Minibinder mutants against an archaeal MazG-like protein

The target was an NTP pyrophosphohydrolase MazG-like domain-containing protein from Archaea.

Target sequence: MRLSQLQERIRDFERRRSWDKFRDSLIYAHLIEEVTEIGRFILEREGYKRPGLGHSTNQDDIGSEFAQVLTLLVQLANRFDVDLEKALEVEIPKMEKRFPPELWRDALKGEGGG

Starting binder sequence: GSLYDTYNDRMERRHVLNALRRIVGDMKAVRDNDRASEARRRNLFSTLYRAAFNTAEFFGHEDEFDEYMEAIQ

Structure prediction before any mutation:
Amino acid sequence: MRLSQLQERIRDFERRRSWDKFRDSLIYAHLIEEVTEIGRFILEREGYKRPGLGHSTNQDDIGSEFAQVLTLLVQLANRFDVDLEKALEVEIPKMEKRFPPELWRDALKGEGGG
Amino acid sequence: GSLYDTYNDRMERRHVLNALRRIVGDMKAVRDNDRASEARRRNLFSTLYRAAFNTAEFFGHEDEFDEYMEAIQ
């Protein structure tokens, strides 16, 4: 699925339920909450937390959290009339120039000693 | 007054407070971790604190944030 197709699909999903009329800050609050759920998986992976007994540690659960985060971000992009594909087409070449891979490979190669 | 206004206020608050409780719980887990170095724990704790405080301040829930922080003392 292309990002433009995802944006249109989510726009339609909201419009059919009249959810497009909910306040932008509500969507933002929900997005923040879902991102903190990804944070739990990160802390478990890094050893700061143990997984809860009988609670999710499998790939399906983390995939759901990422899907919910992406959906909420798309809802906001739609509300600001941002074309995500076009925005990325502009931003990625800028990032390539700002962070050239040979500069980073050379820096890390010196640190790795090898 | 619309039904959307009532739902907006209630659910926005619920989402924010859920996020704050989770971040503060994460701060406790980081602080109390017995494997990571003190420096790493302090750095991550401070980062989580700033994220939680900035969120609370943005939405006007500093009092609830302070309450949650006291609960993990």

All structures and binding changes described here were computational predictions, not laboratory measurements.

The first mutant was E12L+R35N. Binder E12 had formed a salt bridge with target R23, hydrogen-bonded to S25 and lain against S25 and L26, while binder R35 sat near the like-charged target R50. The mutant was a poorer predicted binder than the starting design, which remained the reference (the best design so far). N35 touched target G47, and L12 kept only the packing. Losing the polar bonds at position 12 probably outweighed any relief of repulsion.

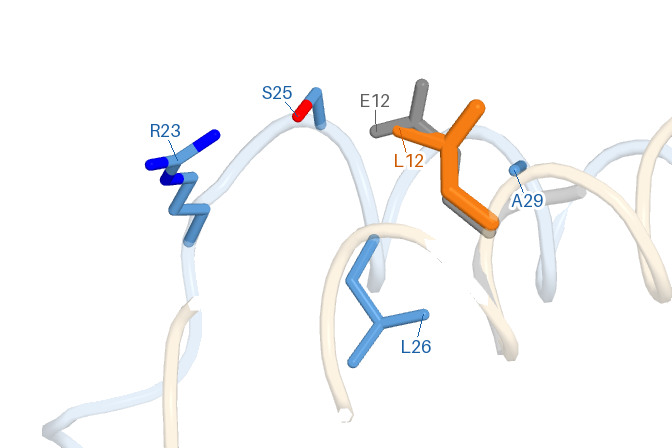
E12L beside target R23, S25, L26 and A29, with the old side chain gray, the new one orange and the target's residues blue. These views use one predicted model apiece and draw its polar contacts as dashes; the description keeps to bonds found in a majority of the models.

R22Q+D26K replaced binder R22, which bonded to target T36 and paired with E37, and binder D26, which touched target L43 and paired with K49. This gave a poorer predicted binder. Q22 hydrogen-bonded to target E37 and K26 to the backbone of T36, but both salt bridges were gone, and a lysine may have been unwelcome near target R40 and K49.

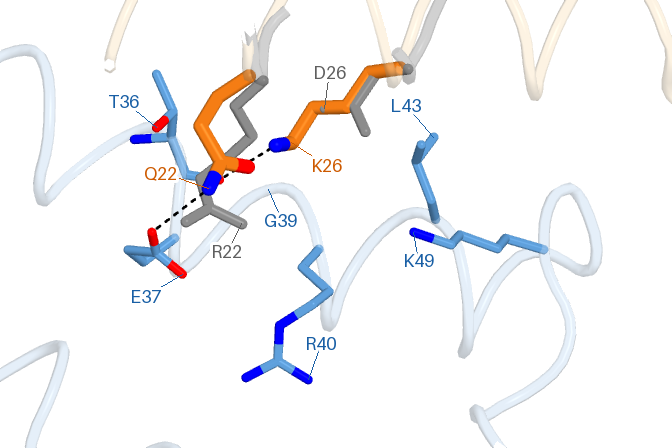
R22Q and D26K with target T36, E37, G39, R40, L43 and K49.

N8Y+D26T changed the same aspartate along with binder N8, which hydrogen-bonded to target R23, including its backbone. It was a far poorer predicted binder and could not be placed reliably on the target. The tyrosine may have been too bulky, though neither mutation could be singled out.

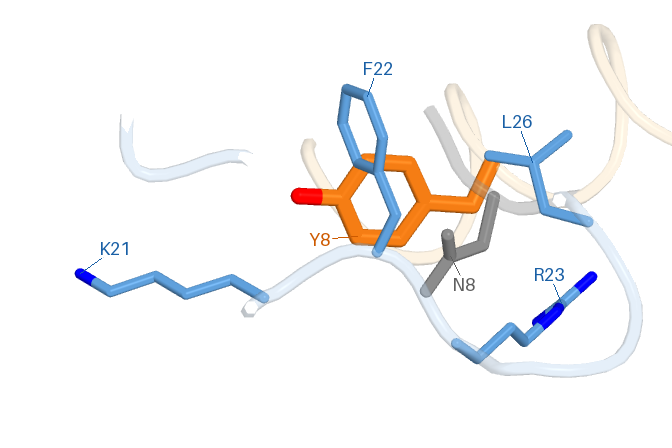
N8Y with target K21, F22, R23 and L26.

In D9H+E12R+F59L, binder D9 and E12 had both paired with target R23, and binder F59 had rested on target Y28, A29 and I32. The result was a poorer predicted binder. H9 and L59 made no lasting contact, and R12 still bonded to target S25 but put a positive charge beside R23. Both charge repulsion and lost hydrophobic contact plausibly contributed.

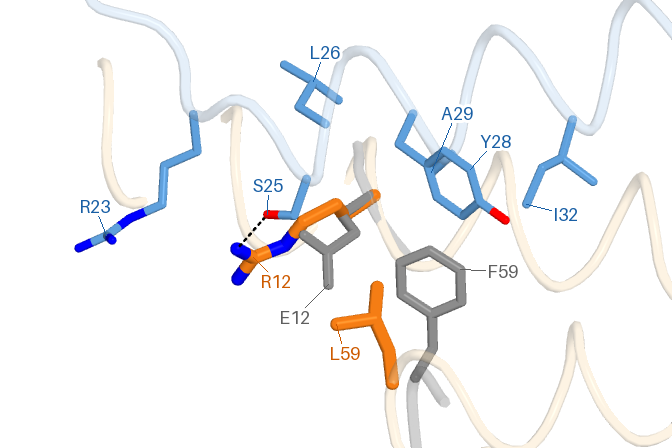
E12R and F59L with target R23, S25, L26, Y28, A29 and I32.

R22N+A29V altered the binder arginine lying across target T36 and E37, and the binder alanine touching target K49. This mutant was a better predicted binder and became the reference. N22 hydrogen-bonded to both T36 and E37 and touched target R40, while V29 reached target Y48 as well as K49. The short amide and added hydrophobic surface together apparently more than made up for the lost salt bridge.

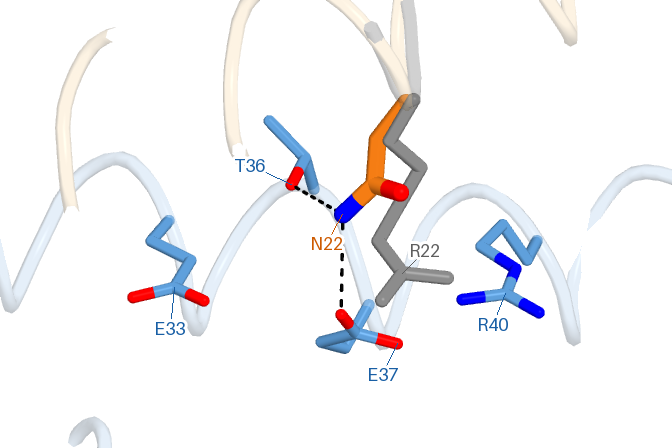
R22N with target E33, T36, E37 and R40.

E12D+D26E shortened the binder acid paired with target R23 and lengthened the one paired with target K49. A far poorer predicted binder resulted, with no dependable binding arrangement. Both charges were preserved, which suggested that side-chain length mattered at one or both sites.

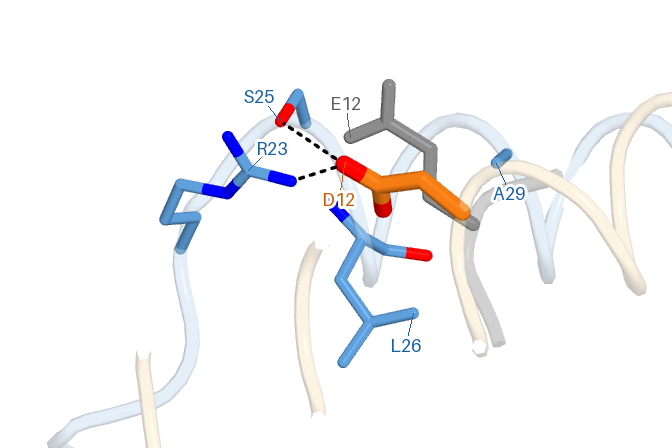
E12D with target R23, S25, L26 and A29.

N8R+F59Y changed the binder asparagine at target R23 and the binder phenylalanine on target Y28, A29 and I32. It was a much poorer predicted binder, and its position on the target was uncertain. An arginine next to R23 or a hydroxyl in a hydrophobic patch could have been responsible.

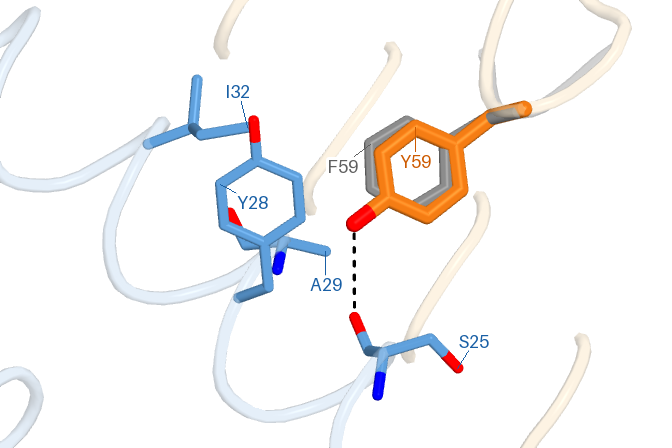
F59Y with target S25, Y28, A29 and I32.

N8Q+N22I+D26L replaced the binder's polar partners for target R23, T36 and E37, and K49, respectively. The combination was a far poorer predicted binder. Q8 kept the bonds to R23 and also touched target F22, whereas I22 and L26 only packed against the target, between T36 and L43. Losing the polar bonds at binder positions 22 and 26 seemed the likelier cause.

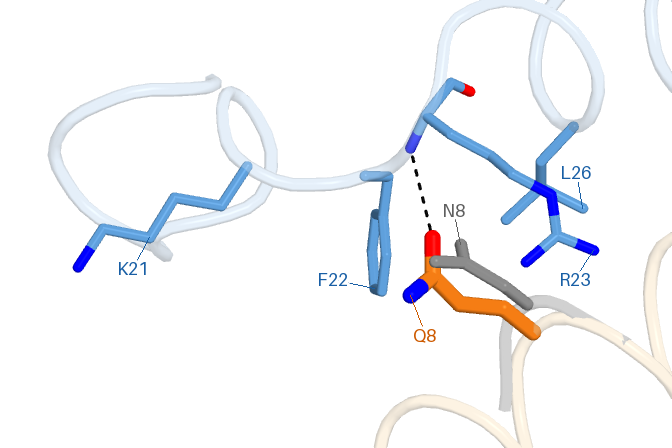
N8Q with target K21, F22, R23 and L26.

In H15Q+N22W+F58V, binder H15 had lain on target A29 and H30 and bonded to E33, binder N22 had bonded to target T36 and E37, and binder F58 had touched target Y28. This was a far poorer predicted binder. No trustworthy complex emerged, so the effects of removing two rings and adding a bulky one could not be separated.

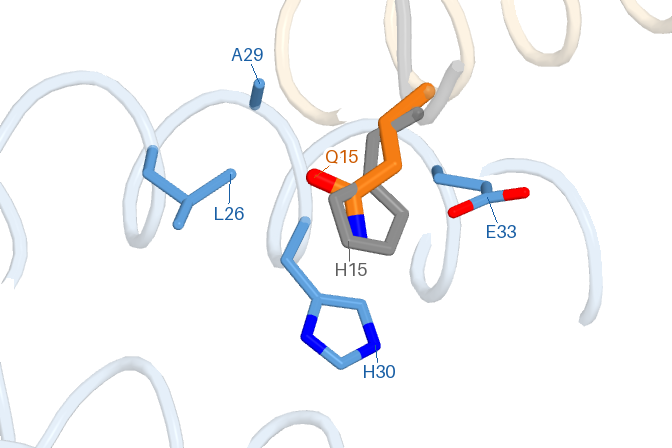
H15Q with target L26, A29, H30 and E33.

Y7V+E12R removed the binder tyrosine resting on target F22 and L26 and reversed the charge facing target R23. It too was a far poorer predicted binder, without a credible placement. The repulsion seen earlier with binder R12 may have been compounded by the smaller side chain at position 7.

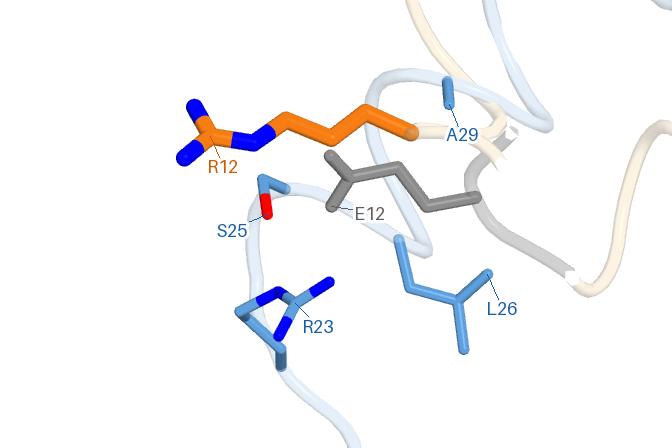
E12R, with the mutant overlaid on the earlier design's pose, beside target R23, S25, L26 and A29.

D9G+F59M changed another binder acid paired with target R23 and the ring covering target Y28, A29 and I32. The outcome was a much poorer predicted binder. G9 only grazed R23, and M59 retained just Y28. Beyond these lost contacts, glycine may have destabilized the binder's first helix.

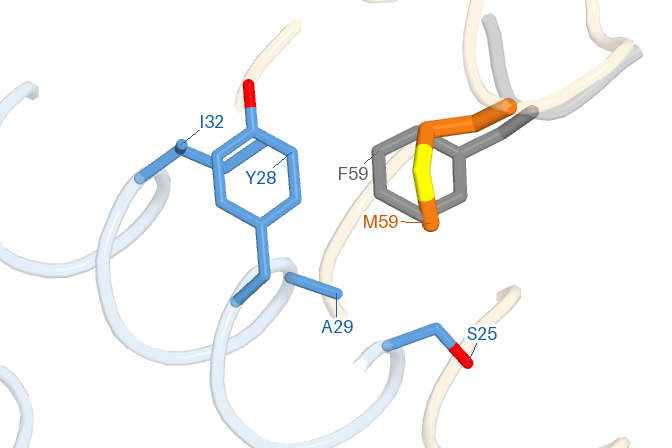
F59M with target S25, Y28, A29 and I32.

N8Q+R35V changed binder N8, bonded to target R23, and binder R35, which had no persistent contact in the reference. This was a better predicted binder, and both mutations were carried forward. Q8 kept the backbone hydrogen bonds while reaching target F22 and L26, V35 settled against target G47 and Y48, and binder Y4 shifted its bonding from the backbone of target S18 to that of K21 and F22. Added packing at both ends of the interface likely helped. The result also suggested that Q8 had not been the problem in N8Q+N22I+D26L.

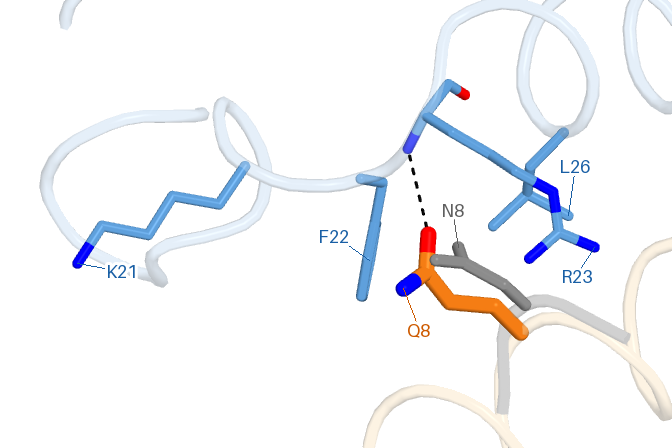
N8Q with target K21, F22, R23 and L26.

In N18L+L44D, binder N18 had hydrogen-bonded to target E33, and binder L44 had only brushed target L43 and Y48. The pair made a far poorer predicted binder. L18 touched E33 without bonding to it, and binder N22 lost its packing on the target. D44 hydrogen-bonded to Y48, but its charge may have been unfavorable near target E46.

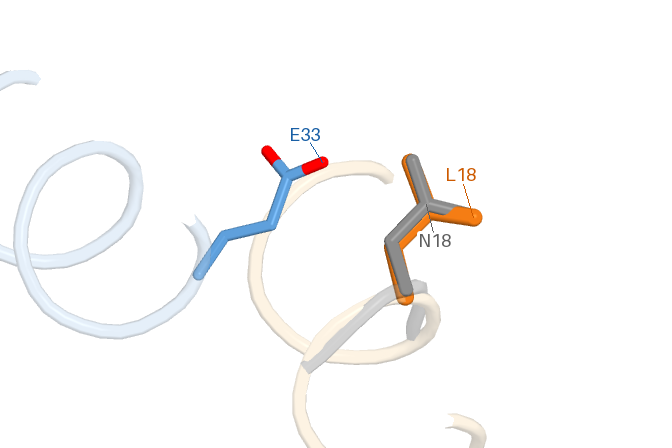
N18L with target E33.

Y4F+N33S+L44R changed binder Y4, which lay on target K21 and F22 and bonded to their backbone; binder N33, which touched target Y48 and bonded to the backbone of K49; and the loosely engaged binder L44. It was a better predicted binder and took over as the reference. F4 kept the packing without the hydrogen bonds, and S33 bonded to the backbone of Y48. R44 lay against Y48 and formed a salt bridge with target E46, while binder D34 gained one with target R50. These charge pairs were a plausible source of the gain, though no mutation was tested alone.

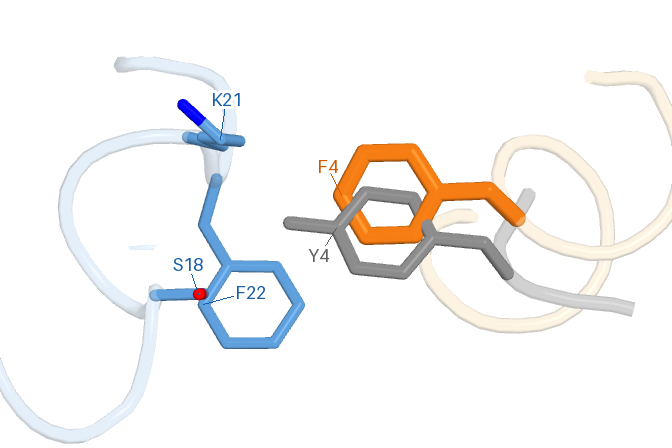
Y4F with target S18, K21 and F22.

In V16W+N22Q+D26S, binder V16 had scarcely reached target A29, N22 had bonded to target T36 and E37, and D26 by then only packed against target L43. This mutant was a far poorer predicted binder. W16 added no real contact, Q22 lost the hydrogen bonds and S26 made only glancing contact with L43. The longer amide apparently fitted less well than asparagine.

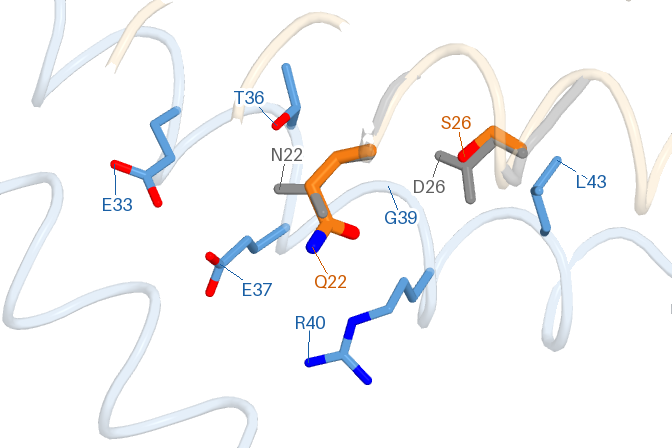
N22Q and D26S with target E33, T36, E37, G39, R40 and L43.

Q8D+I23S shortened binder Q8, which spanned target F22, R23 and L26, and binder I23, which rested on target T36. It proved a poorer predicted binder. D8 still bonded to the backbone of R23 but no longer reached L26, and both binder S23 and N22 lost packing on T36. Reduced surface contact was the probable cost.

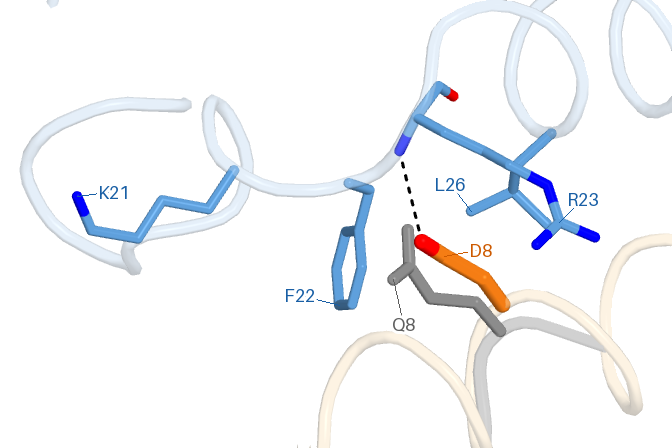
Q8D with target K21, F22, R23 and L26.

Y7L+N22Y replaced the binder ring on target F22 and the binder amide bonded to target T36 and E37. This yielded a far poorer predicted binder. L7 had no stable contact, and binder Q8 and E12 slipped off target L26. Y22 spread over target E33, T36, E37 and R40 without hydrogen bonding, and that wider contact apparently did not offset the losses.

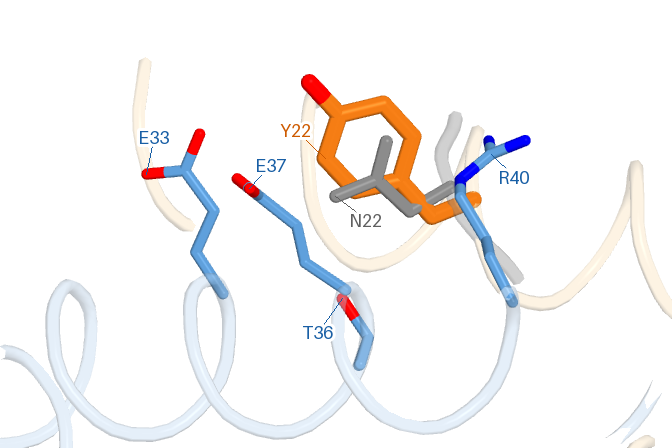
N22Y with target E33, T36, E37 and R40.

The best design overall was Y4F+N8Q+R22N+A29V+N33S+R35V+L44R. It was a far better predicted binder than the starting design, with a confidently modelled interface.

Final binder sequence: GSLFDTYQDRMERRHVLNALRNIVGDMKVVRDSDVASEARRRNRFSTLYRAAFNTAEFFGHEDEFDEYMEAIQ

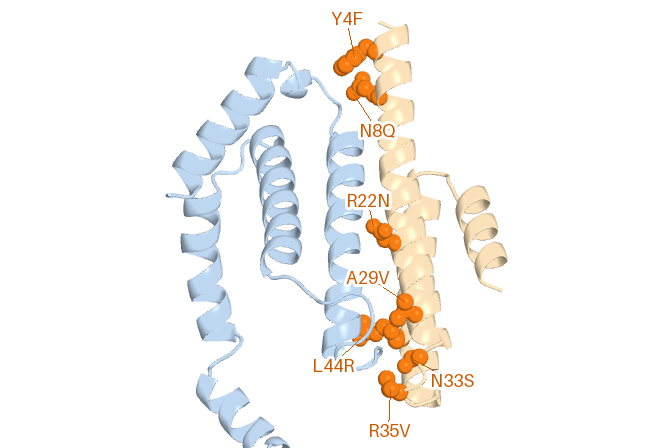
The final complex, with the target pale blue, the binder pale orange and side chains that differ from the start shown as orange spheres.

Since mutations were always combined, the preferences at single positions remained inferences. Around target F22, R23 and L26, the predictions favored aromatic residues at binder positions 4 and 7, glutamine at 8, and the acids D9 and E12 facing R23. Along the target helix, they favored binder H15 and N18 bonding to E33, asparagine at 22 bonding to T36 and E37, hydrophobic I23 against T36, and F58 and F59 over the patch formed by Y28, A29 and I32. Around target L43 and Y48, they favored valines at binder positions 29, 30 and 35 and serine at 33, with binder R44 and D34 matching the charges of target E46 and R50. Binder D26 was best left alone, as every mutant that replaced it was a poorer predicted binder, although its salt bridge was absent from the final model.

The predictions disfavored positive charge beside target R23, an acid at binder position 44, hydrophobic or bulky replacements for the amides at 18 and 22, and smaller side chains in place of the binder's interface rings.